Designing a minibinder against a viral A-type inclusion protein

The target is a viral A-type inclusion protein from Chitinophagaceae, possibly a single domain of it: MTKVLTLIVLLAVLTSCNNSATPVEHTKENNASIPRTLSDTLYREVMKGHDVGMAKIGELMRYQQLLRQKADSIGQTKTGDARKSVLDSVLEDLTQAEALMNQWMQEFEPDHAGSTEEEKTSFYLSEKEKIDTVNARILRSIEKAKGIAE

The starting binder: EERERLRRRFEMFKAFFQQMQQYRAMYNALEAAIGGGDPPRRAELARQFEQFLDRFLRFFEEFFAEEEE

Predicted complex (target, then binder):
């Protein structure tokens, strides 16, 4: 039962990844006759910011598991209480950084950016600021984990 | 269009992230239900979650490696 359930979940994920292979023929078409607007540039910067954060999510989750295992192995000795407290604190930072990325993805609505260049620019500037803040939290939490992991 | 490609990429990442969160929630619920009274069962559950996480991470590593080119 468990092995069959695990296989089905993994197969669905792998199938989705395999089906996401996109034709990239049109990337060679550089339309130099139409200048890129500021809002288009900002949209690309927002999406790049999201990609940067997603590239680190795996590492963040690895540290969550590692630090959780370390905290569990220490138990409740007097000597281990201080180290377990530090581990738990960094675990919370990692978990909150992950949650911020999830929340940003759920709330990001490019269809609501507006219709004028000014409206779209304002929307994407705001979203860029949000994703940069999320990424800073992700990076800081990973750096803390590296500093206490062995 | 580039804009459409970036939007599909975002939606793909969002979907995979949501699937990972659902699996983690299931893992946490099973772990809590087992508690500390069944160490072999907890160890097996942890191993299964580790295997899922490894495959999830390999997907992201391969995806971003292709995007750098």
């Amino acid at each position: 039962m468990t092995k069959v359930l695990t296989l089905i979940v993994l197969l669905a994920v792998l199938t989705s990844c395999n089906n996401s292979a996109t034709p990239v023929e049109h990337t060679k078409e550089n339309n130099a006759s139409i200048p890129r607007t500021l809002s288009d540039t900002l949209y690309r910067e927002v999406m790049k910011g999201h990609d940067v954060g997603m590239a680190k999510i795996g590492e963040l989750m690895r540290y969550q598991q590692l630090l959780r295992q370390k905290a569990d192995s220490i138990g409740q000795t007097k000597t281990g209480d201080a180290r377990k407290s530090v581990l738990d604190s960094v675990l919370e930072d990692l978990t909150q950084a992950e949650a911020l990325m999830n929340q940003w993805m759920q709330e990001f609505e490019p269809d609501h950016a507006g219709s004028t260049e000014e409206e779209k620019t304002s929307f994407y500037l705001s979203e860029k600021e949000k994703i940069d803040t999320v990424n800073a939290r992700i990076l800081r939490s990973i750096e803390k984990a590296k500093g206490i992991a062995e | 269009e580039e804009r459409e490609r970036l939007r599909r990429r975002f939606e793909m990442f969002k979907a995979f992230f949501q699937q990972m969160q659902q699996y983690r929630a299931m893992y946490n619920a099973l772990e809590a239900a087992i508690g500390g009274g069944d160490p072999p069962r907890r160890a097996e559950l942890a191993r299964q979650f580790e295997q899922f996480l490894d495959r999830f991470l390999r997907f992201f590593e391969e995806f971003f490696a292709e995007e750098e080119e």

Every structure and every effect on binding described here comes from computation, not from experiment.

Design 1. Binder Phe10 sits among target Met47, His50, Trp104, Met105 and Phe108, binder Arg24 bonds to target Gln64 and Glu98, and binder Phe60 rests on target Met54. What follows from Phe10 to Trp, Arg24 to Lys and Phe60 to Leu? Result: Predicted affinity decreases. All three keep their partners, but the binder shifts and its Leu6 leaves target Arg44 and Met47. The bulkier tryptophan may be responsible, though it is not tested alone.

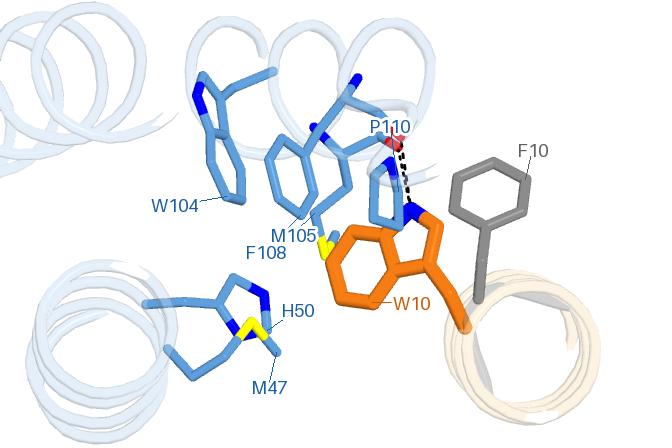
Phe10 to Trp amid target Met47, His50, Trp104, Met105 and Phe108, with the old side chain gray, the new one orange and the target's residues blue. Only one of the repeated predictions is pictured each time, with dashes for its possible hydrogen bonds; some don't hold up in repeat predictions, and the text doesn't count them.

Design 2. Arg41, on the binder's second helix, has no lasting contact with the target. Does reversing its charge, Arg41 to Glu, matter? Result: Predicted binding is essentially unchanged. The glutamate finds no steady partner either, and the starting binder remains the baseline.

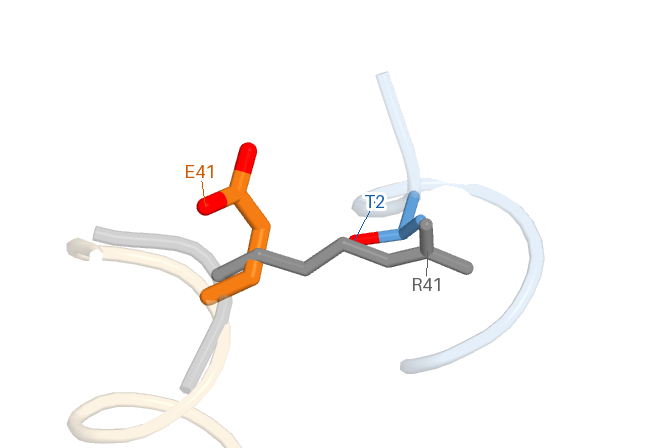
Arg41 to Glu, with target Thr2.

Design 3. Binder Arg9 forms a salt bridge with target Asp51, binder Phe16 is uninvolved, and binder Phe64 covers target Asp51, Met54 and Ala55. How do Arg9 to Asn, Phe16 to Ile and Phe64 to Arg fare? Result: The design is predicted to bind better and becomes the baseline. Asn9 and Ile16 make no steady contact, Arg64 lies against Ala55, and binder Tyr27 and Phe49 reach target Gln65. Arginine may suit the acidic surroundings of Asp51 better than phenylalanine.

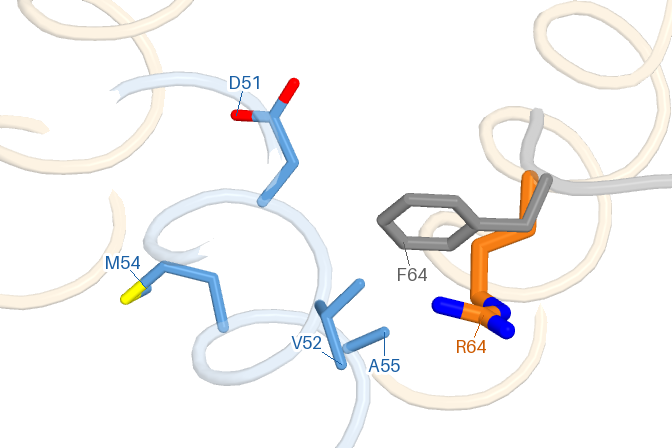
Phe64 to Arg beside target Asp51, Met54 and Ala55.

Design 4. Leu6, on the binder's first helix, nestles against target Tyr43, Arg44 and Met47. What does Leu6 to Glu do? Result: It is predicted to weaken binding. Glu6 keeps Tyr43 and gains a salt bridge with Arg44, but loses Met47. An exposed charge pair probably cannot repay the lost hydrophobic packing.

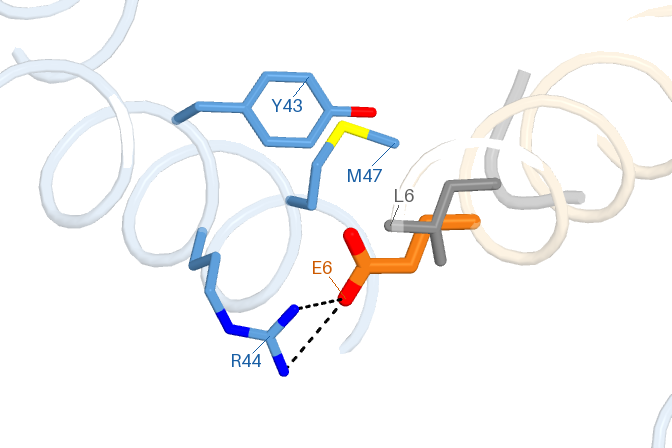
Leu6 to Glu near target Tyr43, Arg44 and Met47.

Design 5. In the baseline, binder Leu57 has no steady target contact. What about Leu57 to Val? Result: Predicted affinity increases, and the replacement is kept. Val57 settles against target Gly58. Glycine has no side chain, so a compact neighbor may let the helices approach more closely.

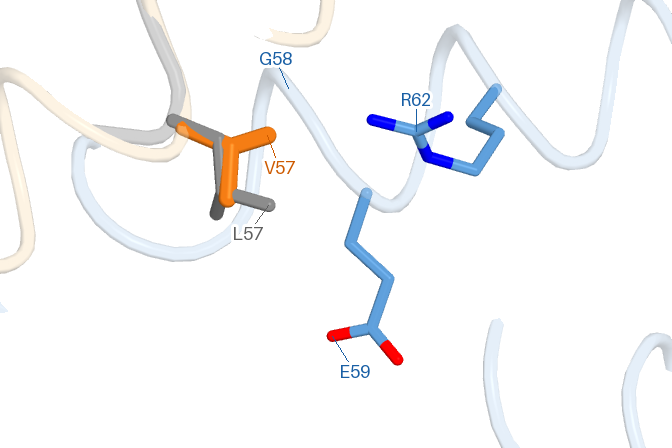
Leu57 to Val near target Gly58, Glu59 and Arg62.

Design 6. Binder Arg3 pairs with target Asp40 and leans on Tyr43, binder Gln18 grazes target Gln106, and binder Gln21 hydrogen-bonds to target Glu98. Where do Arg3 to Leu, Gln18 to Asn and Gln21 to His lead? Result: This design underperforms in silico. Leu3 touches Tyr43 and Arg44, while Asn18 and His21 hardly reach the target. Several polar links disappear, including that of binder Arg24 to target Gln64, but no single loss can be blamed.

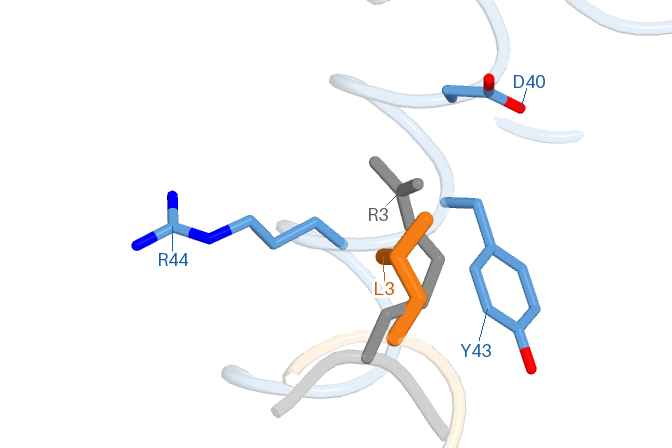
Arg3 to Leu near target Asp40, Tyr43 and Arg44.

Design 7. Binder Phe17 spans target Met54, Ile57, Met61, Glu98, Asn102 and Met105. How does Phe17 to Met compare? Result: Predicted affinity holds about level, and the baseline stands. Met17 retains only Met54, Asn102 and Met105, suggesting that a flexible hydrophobic chain can substitute for the ring.

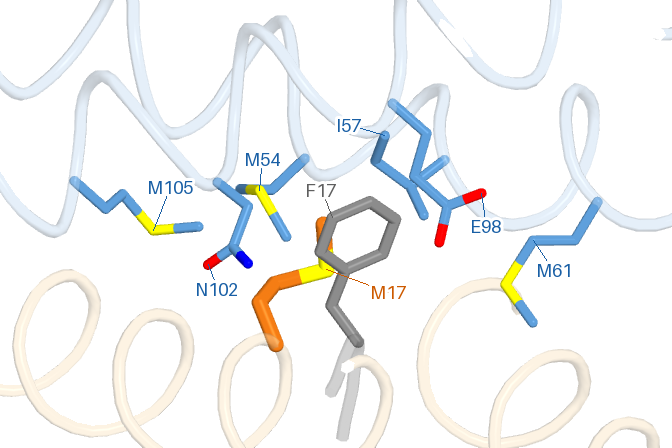
Phe17 to Met among target Met54, Ile57, Met61, Glu98, Asn102 and Met105.

Design 8. Binder Phe13 lies over target His50, Asp51 and Met54, while binder Gln51 and Arg55 lack steady partners. What comes of Phe13 to Val, Gln51 to Asn and Arg55 to Asn? Result: The replacements are predicted to destabilize the complex. Val13 touches just His50 and Met54, and neither asparagine engages the target. Valine may fill the site poorly, or the asparagines may unsettle their helix.

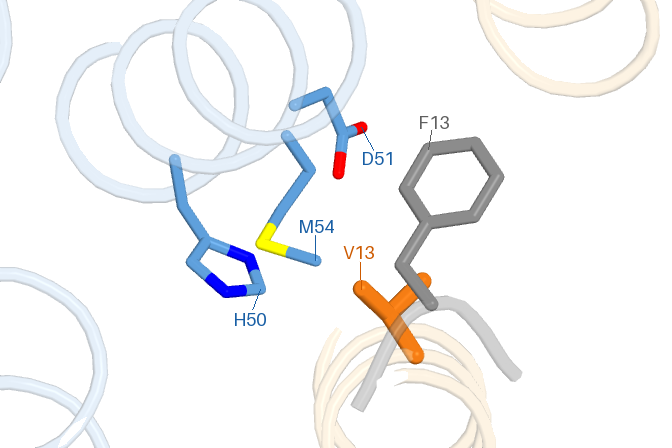
Phe13 to Val beside target His50, Asp51 and Met54.

Design 9. Binder Phe13 and Gln21 still meet the target at His50, Asp51 and Met54 and at Glu98, respectively, and binder Ala46 brushes target Gln65 and Gln69. What happens with Phe13 to His, Gln21 to Glu and Ala46 to Lys? Result: The design outperforms in silico and is the new baseline. His13 keeps a ring against His50 and Met54, and Lys46 forms a salt bridge with target Asp72. These features may outweigh placing Glu21 near the like charge of Glu98.

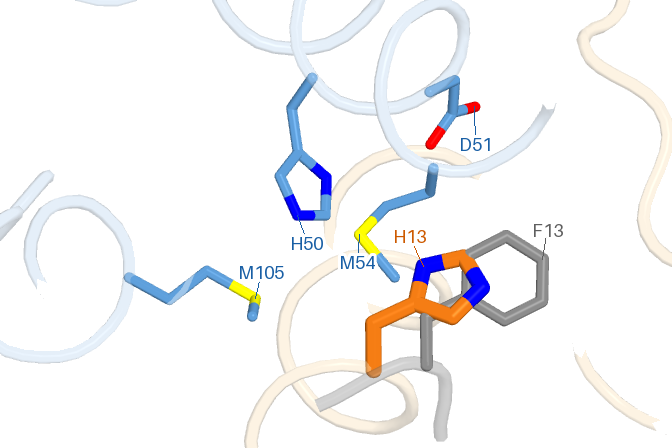
Phe13 to His near target His50, Asp51, Met54 and Met105.

Design 10. Binder Phe17 still covers the patch around target Met54 and Met105, binder Tyr23 has no steady partner, and binder Leu53 only skims target Gln65. How do Phe17 to Met, Tyr23 to Leu and Leu53 to Phe work together? Result: They are predicted to strengthen binding and are carried forward. Phe53 spreads across target Met61, Gln65 and Arg68, Met17 stays on its patch, and Leu23 remains uninvolved. Binder His13 and Glu21 gain hydrogen bonds to target His50 and Asn102. Since Met17 alone made little difference earlier, the broader packing of Phe53 is a plausible contributor.

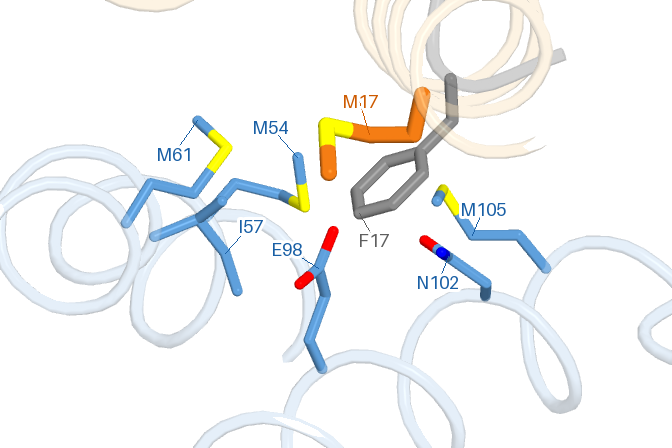
Phe17 to Met with target Met54, Ile57, Met61, Glu98, Asn102 and Met105.

Design 11. On the binder's second helix, Phe49 touches target Arg68, Phe53 touches target Met61, Gln65 and Arg68, and Phe56 touches Met61. What is the effect of Phe49 to Tyr, Phe53 to Tyr and Phe56 to Gln? Result: Predicted affinity decreases sharply. Tyr53 hydrogen-bonds to target Gln64, but both tyrosines lose Arg68, and Gln56 leaves Met61. This face probably needs to stay nonpolar.

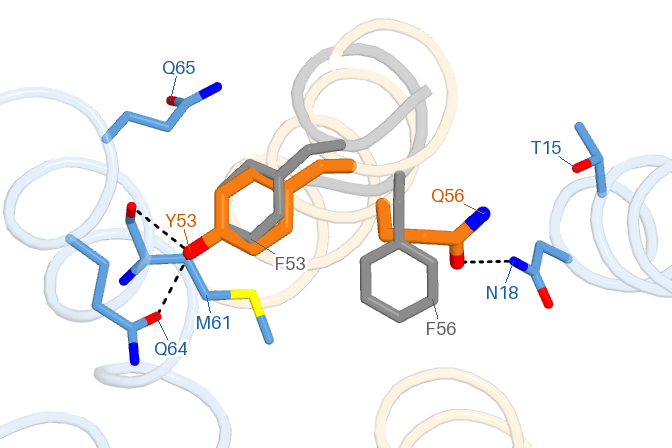
Phe53 to Tyr and Phe56 to Gln, with target Thr15, Asn18, Met61, Gln64 and Gln65.

Design 12. Binder Asn9 has no steady partner in the baseline. Does Asn9 to Arg, restoring the original residue, change anything? Result: Predicted binding stays much the same, so Asn9 remains. Arg9 regains its salt bridge with target Asp51, perhaps redundantly, since binder Arg64 pairs with that aspartate in the baseline.

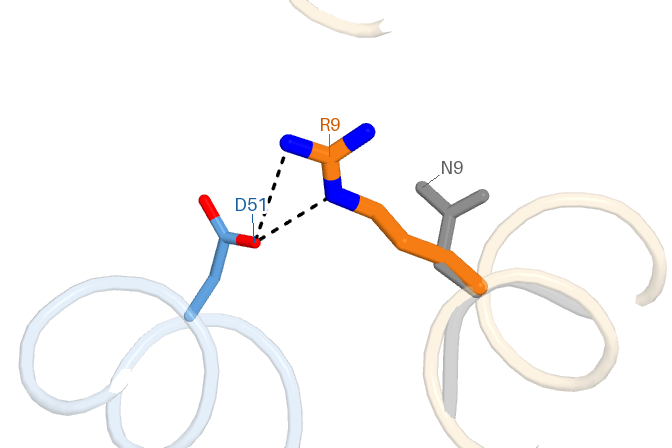
Asn9 to Arg beside target Asp51.

Design 13. Binder Phe49 rests on target Arg68, and binder Phe60 on target Met54, Ile57, Gly58 and Met61. Binder Arg64 pairs with target Asp51 and lies along Met54 and Ala55. What do Phe49 to Tyr, Phe60 to Leu and Arg64 to Asn bring? Result: The design is predicted to bind far worse. Tyr49 hydrogen-bonds to Arg68 and Asn64 to the Met54 backbone, while Leu60 reaches only Ile57. The new bonds apparently cannot offset the lost packing and salt bridge.

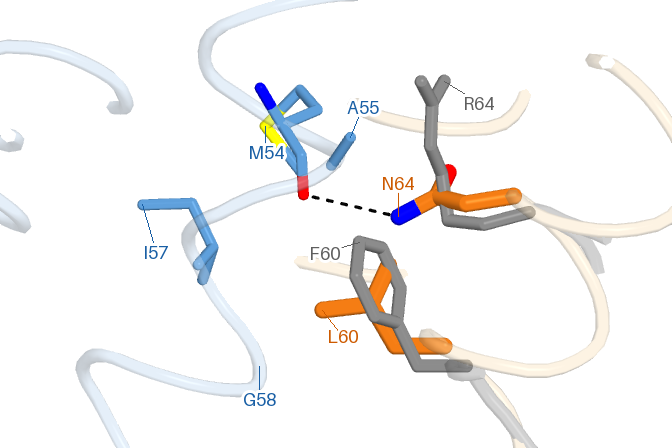
Phe60 to Leu and Arg64 to Asn along target Met54, Ala55, Ile57 and Gly58.

Design 14. Binder Arg3 contacts target Asp40 and Tyr43, binder Leu6 contacts target Arg44 and Met47, and binder Glu21 hydrogen-bonds to target Asn102. What about Arg3 to Glu, Leu6 to Arg and Glu21 to Gln? Result: Predicted affinity scarcely moves, and the baseline is retained. Glu3 loses the Asp40 salt bridge, which therefore seems dispensable, and Gln21 keeps the bond to Asn102. Arg6 still reaches Met47, unlike the earlier glutamate, probably through its long hydrocarbon stem.

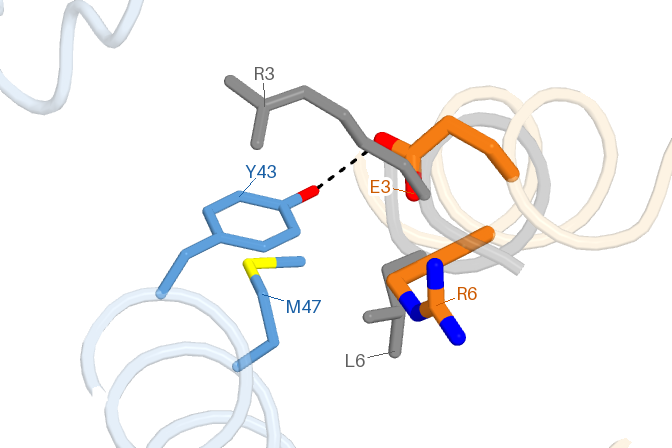
Leu6 to Arg and Arg3 to Glu, with target Tyr43 and Met47.

Design 15. Binder Arg24 bonds to target Gln64 and Glu98, close to the like charge of Arg68, while binder Phe53 and Phe60 flank target Met61. How do Arg24 to Asp, Phe53 to Tyr and Phe60 to Leu turn out? Result: They are predicted to destabilize the complex greatly. Asp24 pairs with Arg68 but sits near acidic Glu98. Tyr53 hydrogen-bonds to Gln64 and the Met61 backbone, and Leu60 again touches only target Ile57. Charge repulsion and thinner packing may both contribute.

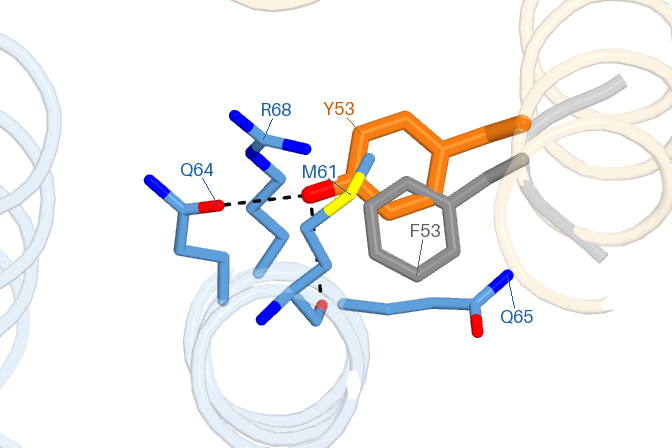
Phe53 to Tyr near target Met61, Gln64, Gln65 and Arg68.

Design 16. Salt bridges join binder Glu2 to target Arg44 and Lys48, binder Lys46 to target Asp72, and binder Arg64 to target Asp51. What follows from Glu2 to Asp, Lys46 to Asn and Arg64 to Tyr? Result: The design underperforms badly in silico. Asp2 keeps only Arg44, Asn46 loses contact, and Tyr64 lies on target Asp51, Met54 and Ala55 with no charge to offer. Losing these salt bridges together is the likely cost.

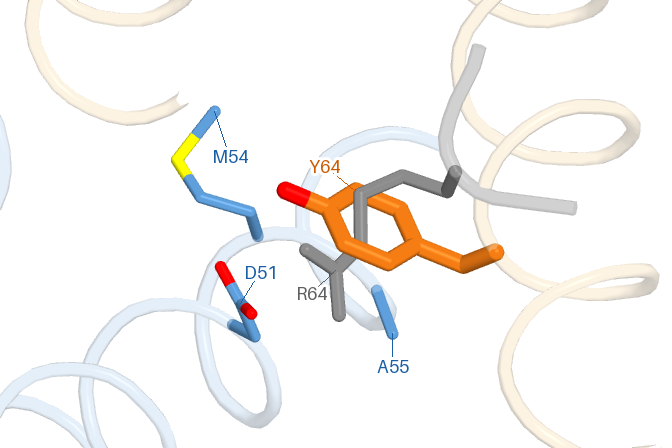
Arg64 to Tyr against target Asp51, Met54 and Ala55.

The best binder overall is design 10, which includes the replacements from designs 3, 5 and 9 and is predicted to bind far better than the start: EERERLRRNFEMHKAIMQQMEQLRAMYNALEAAIGGGDPPRRAELKRQFEQFFDRFVRFFEEFRAEEEE

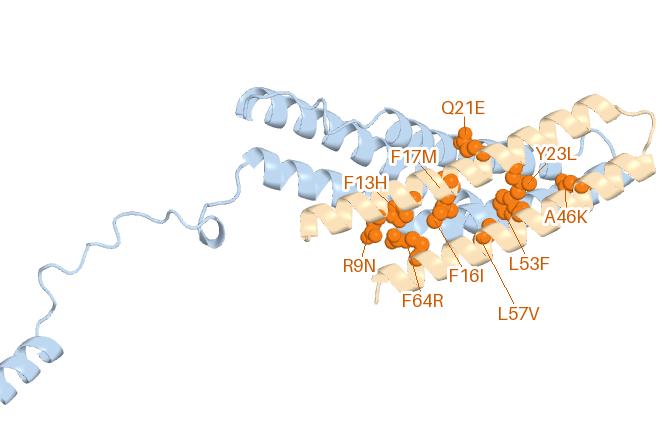
The final complex, with the target pale blue, the binder pale orange and side chains that differ from the start as orange spheres.

The predictions favor hydrophobic cover for the target's methionine-rich surface. On the binder's first helix, that means Phe10 against target Met47 and Trp104, a ring at position 13, Phe or Met at 17, and a side chain at 6 that reaches Met47. On the second, it means phenylalanines at 49, 53, 56 and 60, around target Met61 and Arg68, and a compact Val57.

Around this core, they favor long charged side chains, with binder Glu2, Arg24, Lys46 and Arg64 facing target Arg44, Glu98, Asp72 and Asp51, respectively. Binder positions 3, 9 and 41 appear more tolerant. The models argue against glutamate at 6, and against making the second helix's phenylalanines smaller or more polar, even when new hydrogen bonds form. Most replacements come in groups, so these preferences are firmer for whole patches than for single residues.